Fitting a nanobody to a helical patch on a stress-response A/B barrel protein

A binder that lands on the outside of a helix has to cover small nonpolar surfaces while accommodating the polar and charged groups between them. This site, on a stress-response A/B barrel domain-containing protein from Bacteroidales, posed that problem: its largely helical surface mixed proline, valine, alanine and threonine with tyrosine, histidines and lysines. The binder was a nanobody (VHH) of 126 residues.

The target sequence, which may be one domain of the protein: MVKHIVLFKLKDEAPADKKLAAMNDFKSAIEALPAKISVIRKIEVGLNMNPAETWSIALYSEFDTLDDVKYYATHPEHVAAGKLIAEVKESRACVDYEE

The starting nanobody: EVQLVESGGGVVQPGGSLRLSCAASGFTSDNSINYWYRQAAGIERELIASILIDGTILYVKSVKGRFTISRDNSENTMYLQMNSLRAEDTGLYYCAKLEYPEGYSLYDYDGTKLYWGQGTLVTVSS

Numbering is sequential along each chain and follows no antibody scheme. All structures and changes in binding were computed, not measured in the lab.

In the starting model, the binder's Ile33, Tyr35, Tyr37, Leu106 and Leu114 gathered around the target's Thr74 and Pro76. Its Leu47, Leu52 and Leu58 covered the area around target Lys70 and Tyr71, while its long CDR3 loop reached target Val79, Lys83 and Arg92.

The first variant, L106D, put a carboxylate in place of a CDR3 leucine that rested against target Thr74. The prediction: essentially no change in binding. The aspartate only grazed Thr74, and binder Leu52 lost contact with target Lys70. Several other binder residues shared Thr74, which may have made this leucine dispensable. The starting design remained the best design so far.

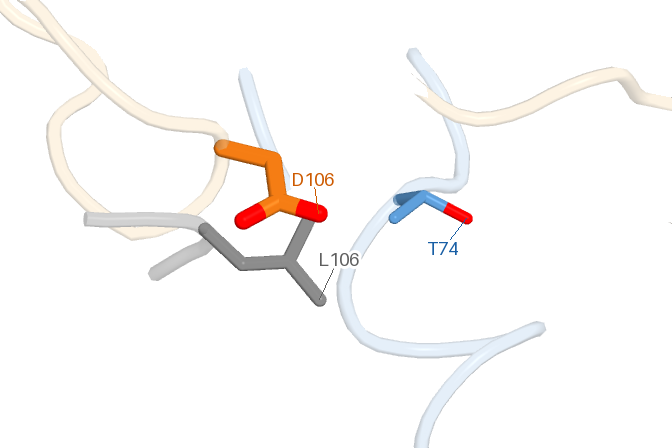
Close-up of L106D and target Thr74, with the old side chain in gray, the new one in orange and the target residue in blue. Dashes in these pictures mark polar contacts in a single prediction; the text counts only contacts that most of the models share.

L98R replaced the CDR3 leucine that lay against target Val79 with arginine. After this edit, the binder was predicted to bind more loosely, so leucine stayed. The variant could not be placed reliably on the target, leaving its contacts unknown. A long, charged side chain was plausibly a poor partner for the methyl groups of a valine.

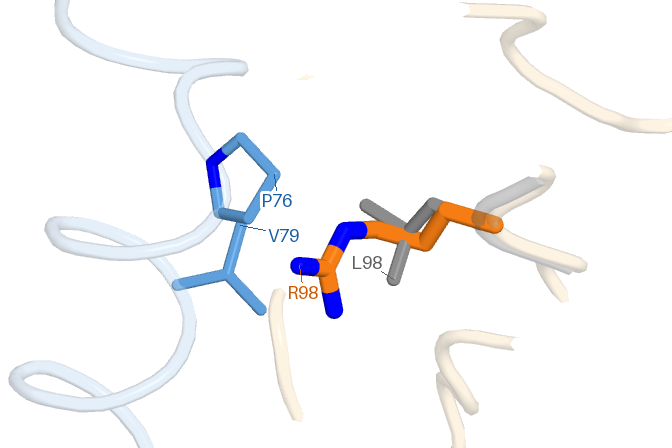
L98R, laid onto the earlier design's pose, with target Pro76 and Val79.

T112Q lengthened a CDR3 residue that hydrogen-bonded to target Lys83 through both its backbone and its side chain. Against the best design so far, the variant ranked lower for predicted binding and was dropped. Its modelled pose was uncertain. Glutamine can also accept a hydrogen bond, but its amide may have reached too far to meet a lysine already held by the backbone.

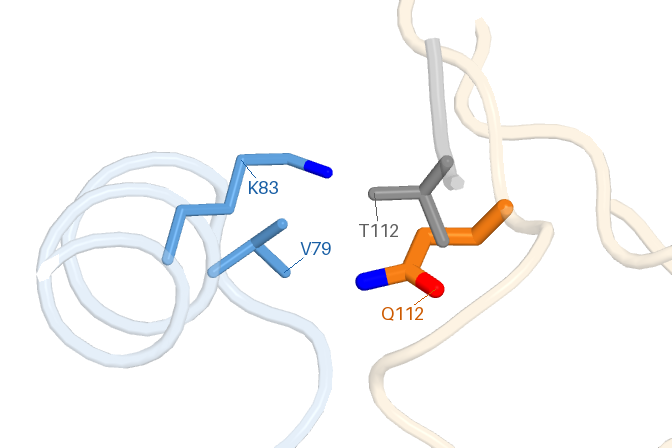
T112Q with target Val79 and Lys83.

Y35H put a smaller ring in CDR1, where tyrosine had touched target Thr74 and Pro76 and hydrogen-bonded to the Thr74 backbone. The computed result was a worse binder, and the edit was not kept. No dependable pose emerged, but histidine probably lacked the reach to replace the tyrosine hydroxyl and offered less surface to the proline.

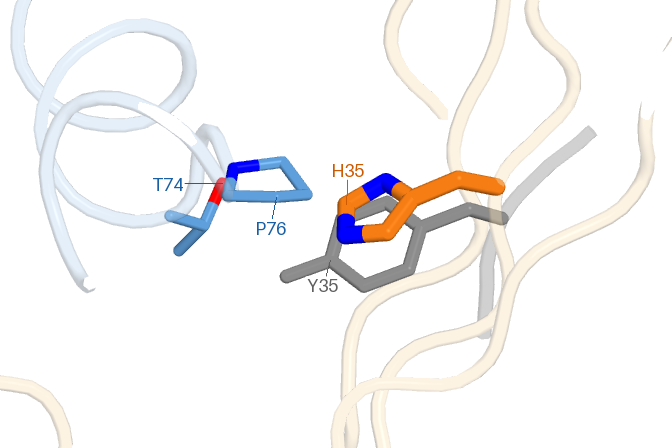
Y35H with target Thr74 and Pro76.

Y109E swapped a CDR3 tyrosine for glutamate. The tyrosine had lain across target His78, Val79 and Gly82, with hydrogen bonds to His78 and the backbone of target Ala73. After the edit, the binder was expected to bind about as before. Glutamate kept the Gly82 contact and formed a salt bridge with target Lys89, which may have offset the lost packing and hydrogen bonds. With no gain, tyrosine stayed.

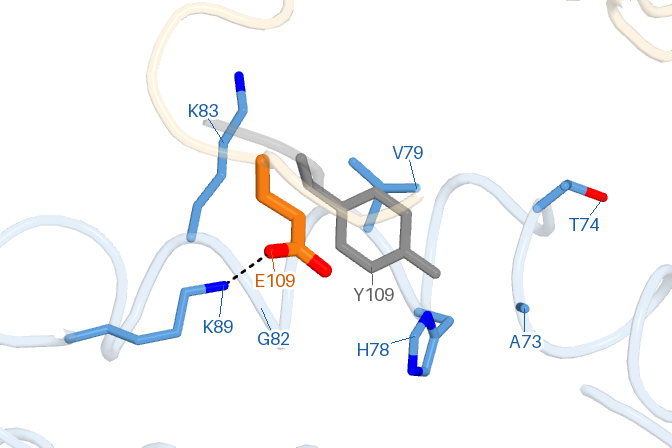
Y109E with nearby target residues including Ala73, His78, Gly82 and Lys89.

Y109M replaced the same tyrosine, with its contacts from target Ala73 to Gly82, by a flexible nonpolar chain. This variant ranked below the best design so far in predicted binding and was set aside. Its placement was unresolved. Methionine could supply neither tyrosine's hydrogen bonds nor glutamate's charge, which suggested that nonpolar bulk alone was not enough here.

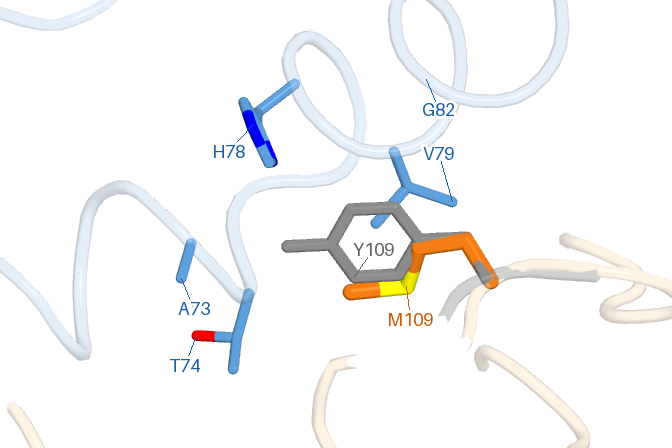
Y109M with target Ala73, Thr74, His78, Val79 and Gly82.

Y35W put a larger ring in place of the tyrosine that met target Thr74 and Pro76. The prediction: a worse binder, so tyrosine was retained. There was no trustworthy pose to inspect. Since both a smaller and a larger aromatic residue had fallen short, the position seemed to depend on tyrosine's particular shape and the placement of its hydroxyl.

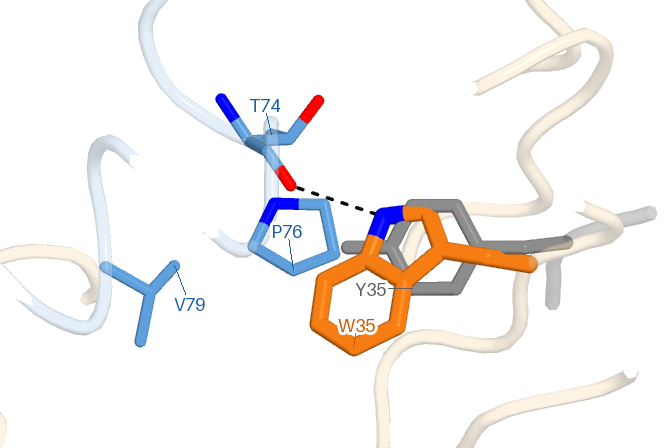
Y35W with target Thr74, Pro76 and Val79.

L58V shortened a CDR2 leucine that touched target Asp67, Lys70 and Tyr71. After this edit, modelled binding was about the same, and the starting design stood. Valine reached only Tyr71. That nonpolar contact with the aromatic ring may have been the useful one, with the contacts to the charged residues adding little.

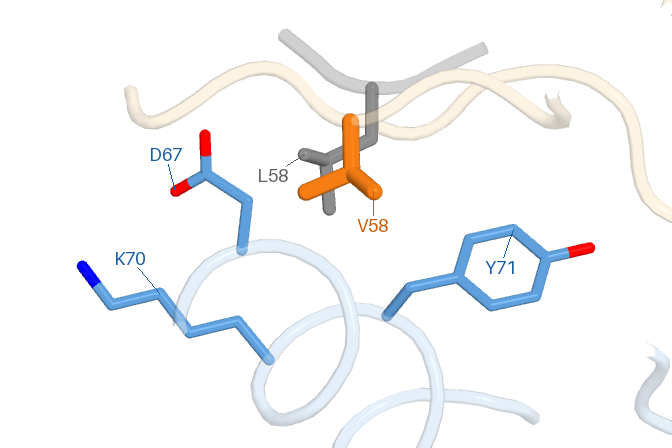
L58V with target Asp67, Lys70 and Tyr71.

T112S removed a methyl group from the threonine that hydrogen-bonded to target Lys83. Compared with the starting design, the variant ranked higher for predicted binding and became the best design so far. Serine preserved the backbone and side-chain bonds to Lys83. Elsewhere, binder Leu106 gained contact with target Ala73, while binder Tyr107 lost its contact with that alanine and binder Tyr109 its hydrogen bond to it. Binder Leu52 also moved off target Lys70. These mixed changes did not clearly explain the gain. Unlike glutamine, serine kept a hydroxyl close to the backbone, and its smaller size may have let the loop settle differently.

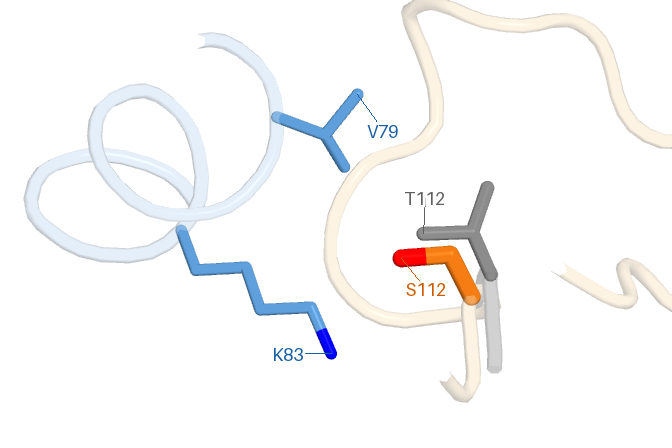
T112S with target Val79 and Lys83.

With T112S in place, K113Y exchanged the neighboring CDR3 lysine, which only brushed target Lys83, for tyrosine. The computed result was a weaker binder, and the edit was discarded. Removing a positive charge near a target lysine might have seemed helpful, but the ring may have disturbed the loop. The pose was too uncertain to tell.

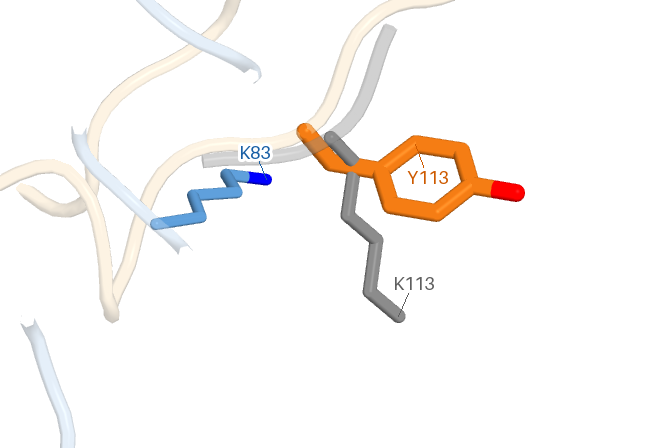
K113Y with target Lys83.

Y109E was then tried in the design carrying T112S, where the tyrosine lay against target Val79, Gly82 and Lys83. After the edit, the binder was predicted to bind far more loosely, and tyrosine stayed. No reliable pose was found. The same edit had been neutral alongside binder Thr112, so the serine-containing loop perhaps relied more on the ring, or no longer positioned glutamate for a salt bridge. Tolerance in one design did not transfer even to its close relative.

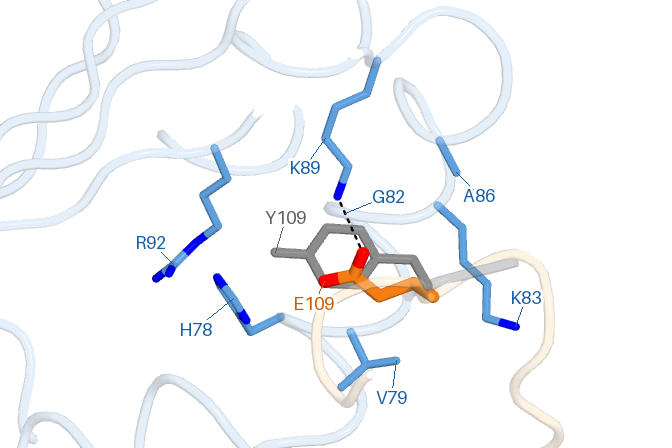
Y109E with nearby target residues including Val79, Gly82, Lys83 and Lys89.

L98S put a small polar residue in place of the leucine touching target Val79. Against the best design so far, it ranked far lower for predicted binding and was rejected. The new contacts could not be determined. Arginine and serine differ greatly in size, yet both fared poorly, pointing to the loss of a fitted hydrophobic contact as the likely common cause.

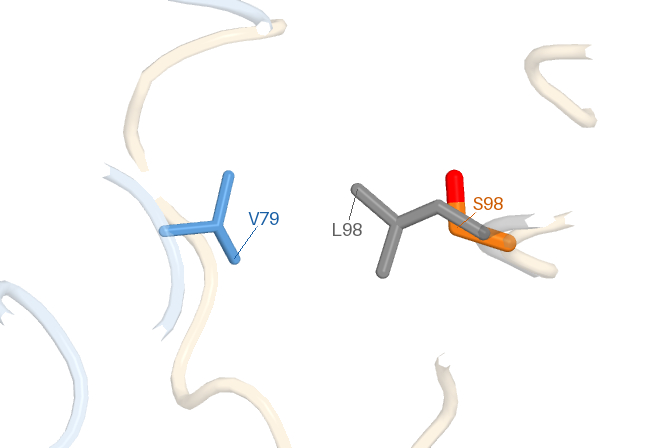
L98S, laid onto the earlier design's pose, with target Val79.

I57L moved the branch point of a CDR2 side chain that had no consistent contact with the target. The prediction: a far better binder, making I57L/T112S the best design so far. Leu57 made no lasting target contact either, but the binder's framework residue Val60 now met target Tyr71. The edit may have adjusted the nanobody's own packing and brought that strand closer, although the added contact may not account for so large a gain.

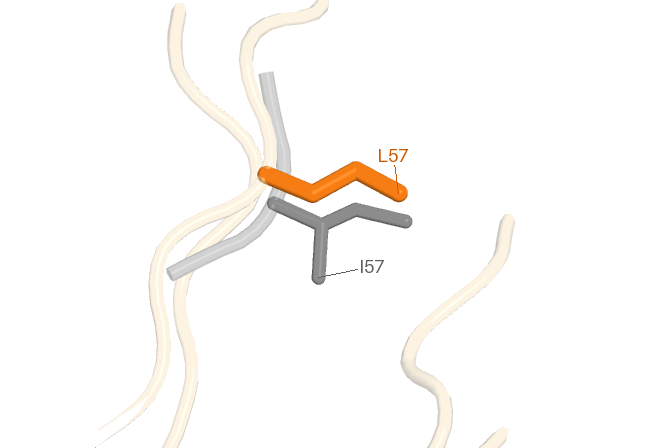
I57L, with no target residue close enough to be drawn.

I53P introduced proline at another CDR2 isoleucine with no stable target contact. After this edit, the binder was expected to bind far more loosely, so isoleucine was kept. Proline did not engage the target. Binder Tyr109 gained a hydrogen bond to target His78, but binder Val60 and Leu106 lost their contacts with target Tyr71 and Ala73, respectively. Proline restricts the backbone and lacks an amide hydrogen, so it probably distorted CDR2 and shifted how the binder sat.

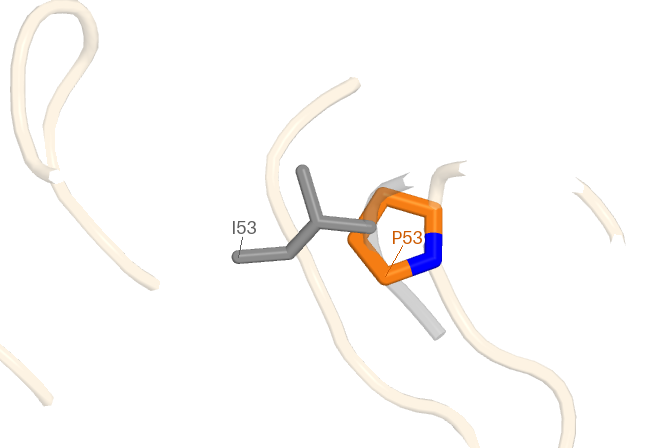
I53P, with no target residue within drawing distance.

G111L added a side chain to a CDR3 glycine that made no persistent target contact. The variant ranked below the best design so far in computed binding and was not carried forward. Leucine found no partner on the target, so the contacts offered no explanation. The loop may have needed glycine's backbone freedom next to binder Ser112.

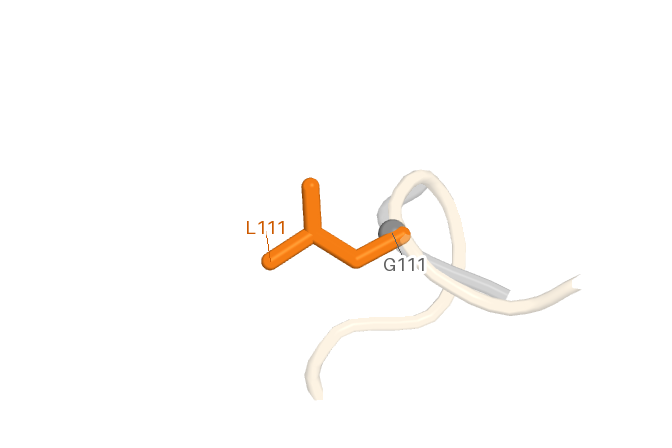
G111L, with no target residue near enough to show.

D30S removed a negative charge from a CDR1 position that had no regular contact with the target. The predicted result was a better binder, and D30S/I57L/T112S became the best design so far. Serine likewise stayed off the target, and the contacts did not explain the gain. An effect on loop shape or overall charge was possible.

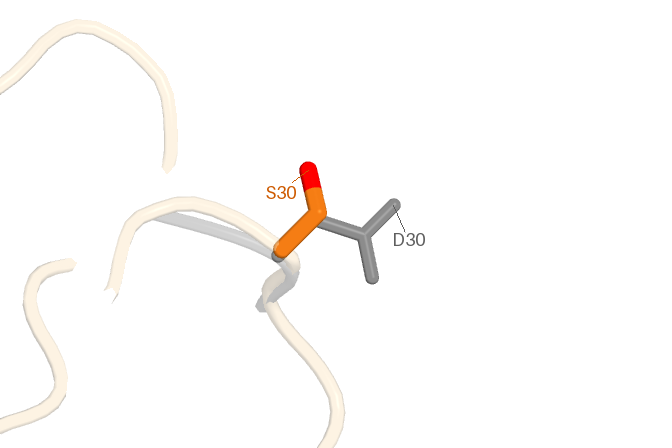
D30S, with no target residue close enough to appear.

L106M put an unbranched side chain in place of the leucine that now touched both Ala73 and Thr74 of the target. After the edit, modelled binding was weaker, and leucine stayed. Methionine kept only the Thr74 contact. Binder Tyr107 lost a backbone hydrogen bond to target Lys89, and binder Tyr109 traded contact with target Lys83 for target His78. Aspartate had been tolerated here in the starting design, before the leucine reached Ala73, so the position may have grown more selective as CDR3 rearranged.

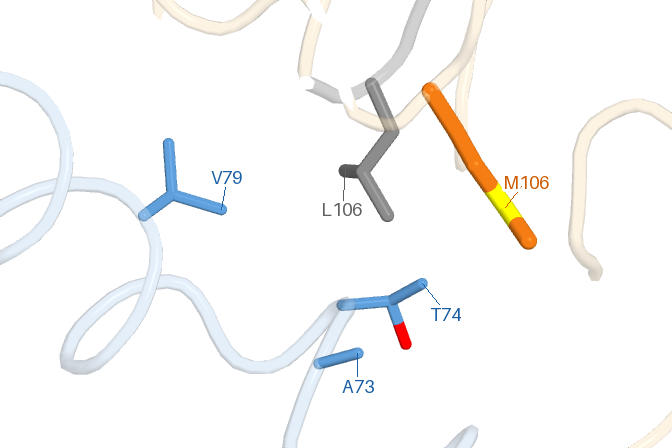
L106M with target Ala73, Thr74 and Val79.

The best design overall was D30S/I57L/T112S. It ranked far above the start in predicted binding, and its interface was modelled with confidence.

Its sequence: EVQLVESGGGVVQPGGSLRLSCAASGFTSSNSINYWYRQAAGIERELIASILIDGTLLYVKSVKGRFTISRDNSENTMYLQMNSLRAEDTGLYYCAKLEYPEGYSLYDYDGSKLYWGQGTLVTVSS

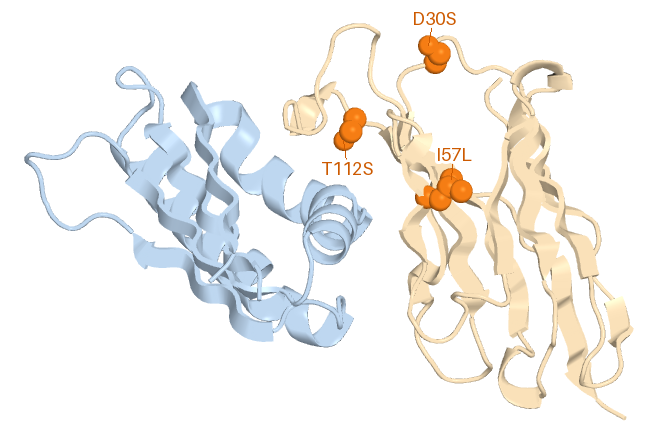
The whole final complex, with the target in pale blue, the binder in pale orange and the side chains that differ from the start as orange spheres.

Taken together, the predictions favored a binder that covered the target's Tyr71, Thr74, Pro76 and Val79 with fitted nonpolar and aromatic side chains, supported by well-placed hydrogen bonds. On the binder, they favored tyrosine at 35 for target Pro76 and the Thr74 backbone, leucine at 98 for target Val79, and a small hydroxyl-bearing residue at 112, preferably serine, for target Lys83. Once that serine was present, they also favored tyrosine at 109, across target Val79, Gly82 and Lys83, and leucine at 106, against target Ala73 and Thr74. Binder Leu47, Leu58 and Val60 covered target Tyr71, though of these only position 58 was varied, and it accepted valine in the starting design.

Away from the contact surface, the predictions favored binder Leu57 and Ser30, along with the original Ile53, Gly111 and Lys113. They argued against polar or charged residues at 98, other rings at 35, a longer side chain at 112, methionine at 106 or 109, and glutamate at 109 alongside Ser112. They also disfavored proline at 53 and added bulk at 111 or 113, positions that probably helped hold the contacting loops in shape.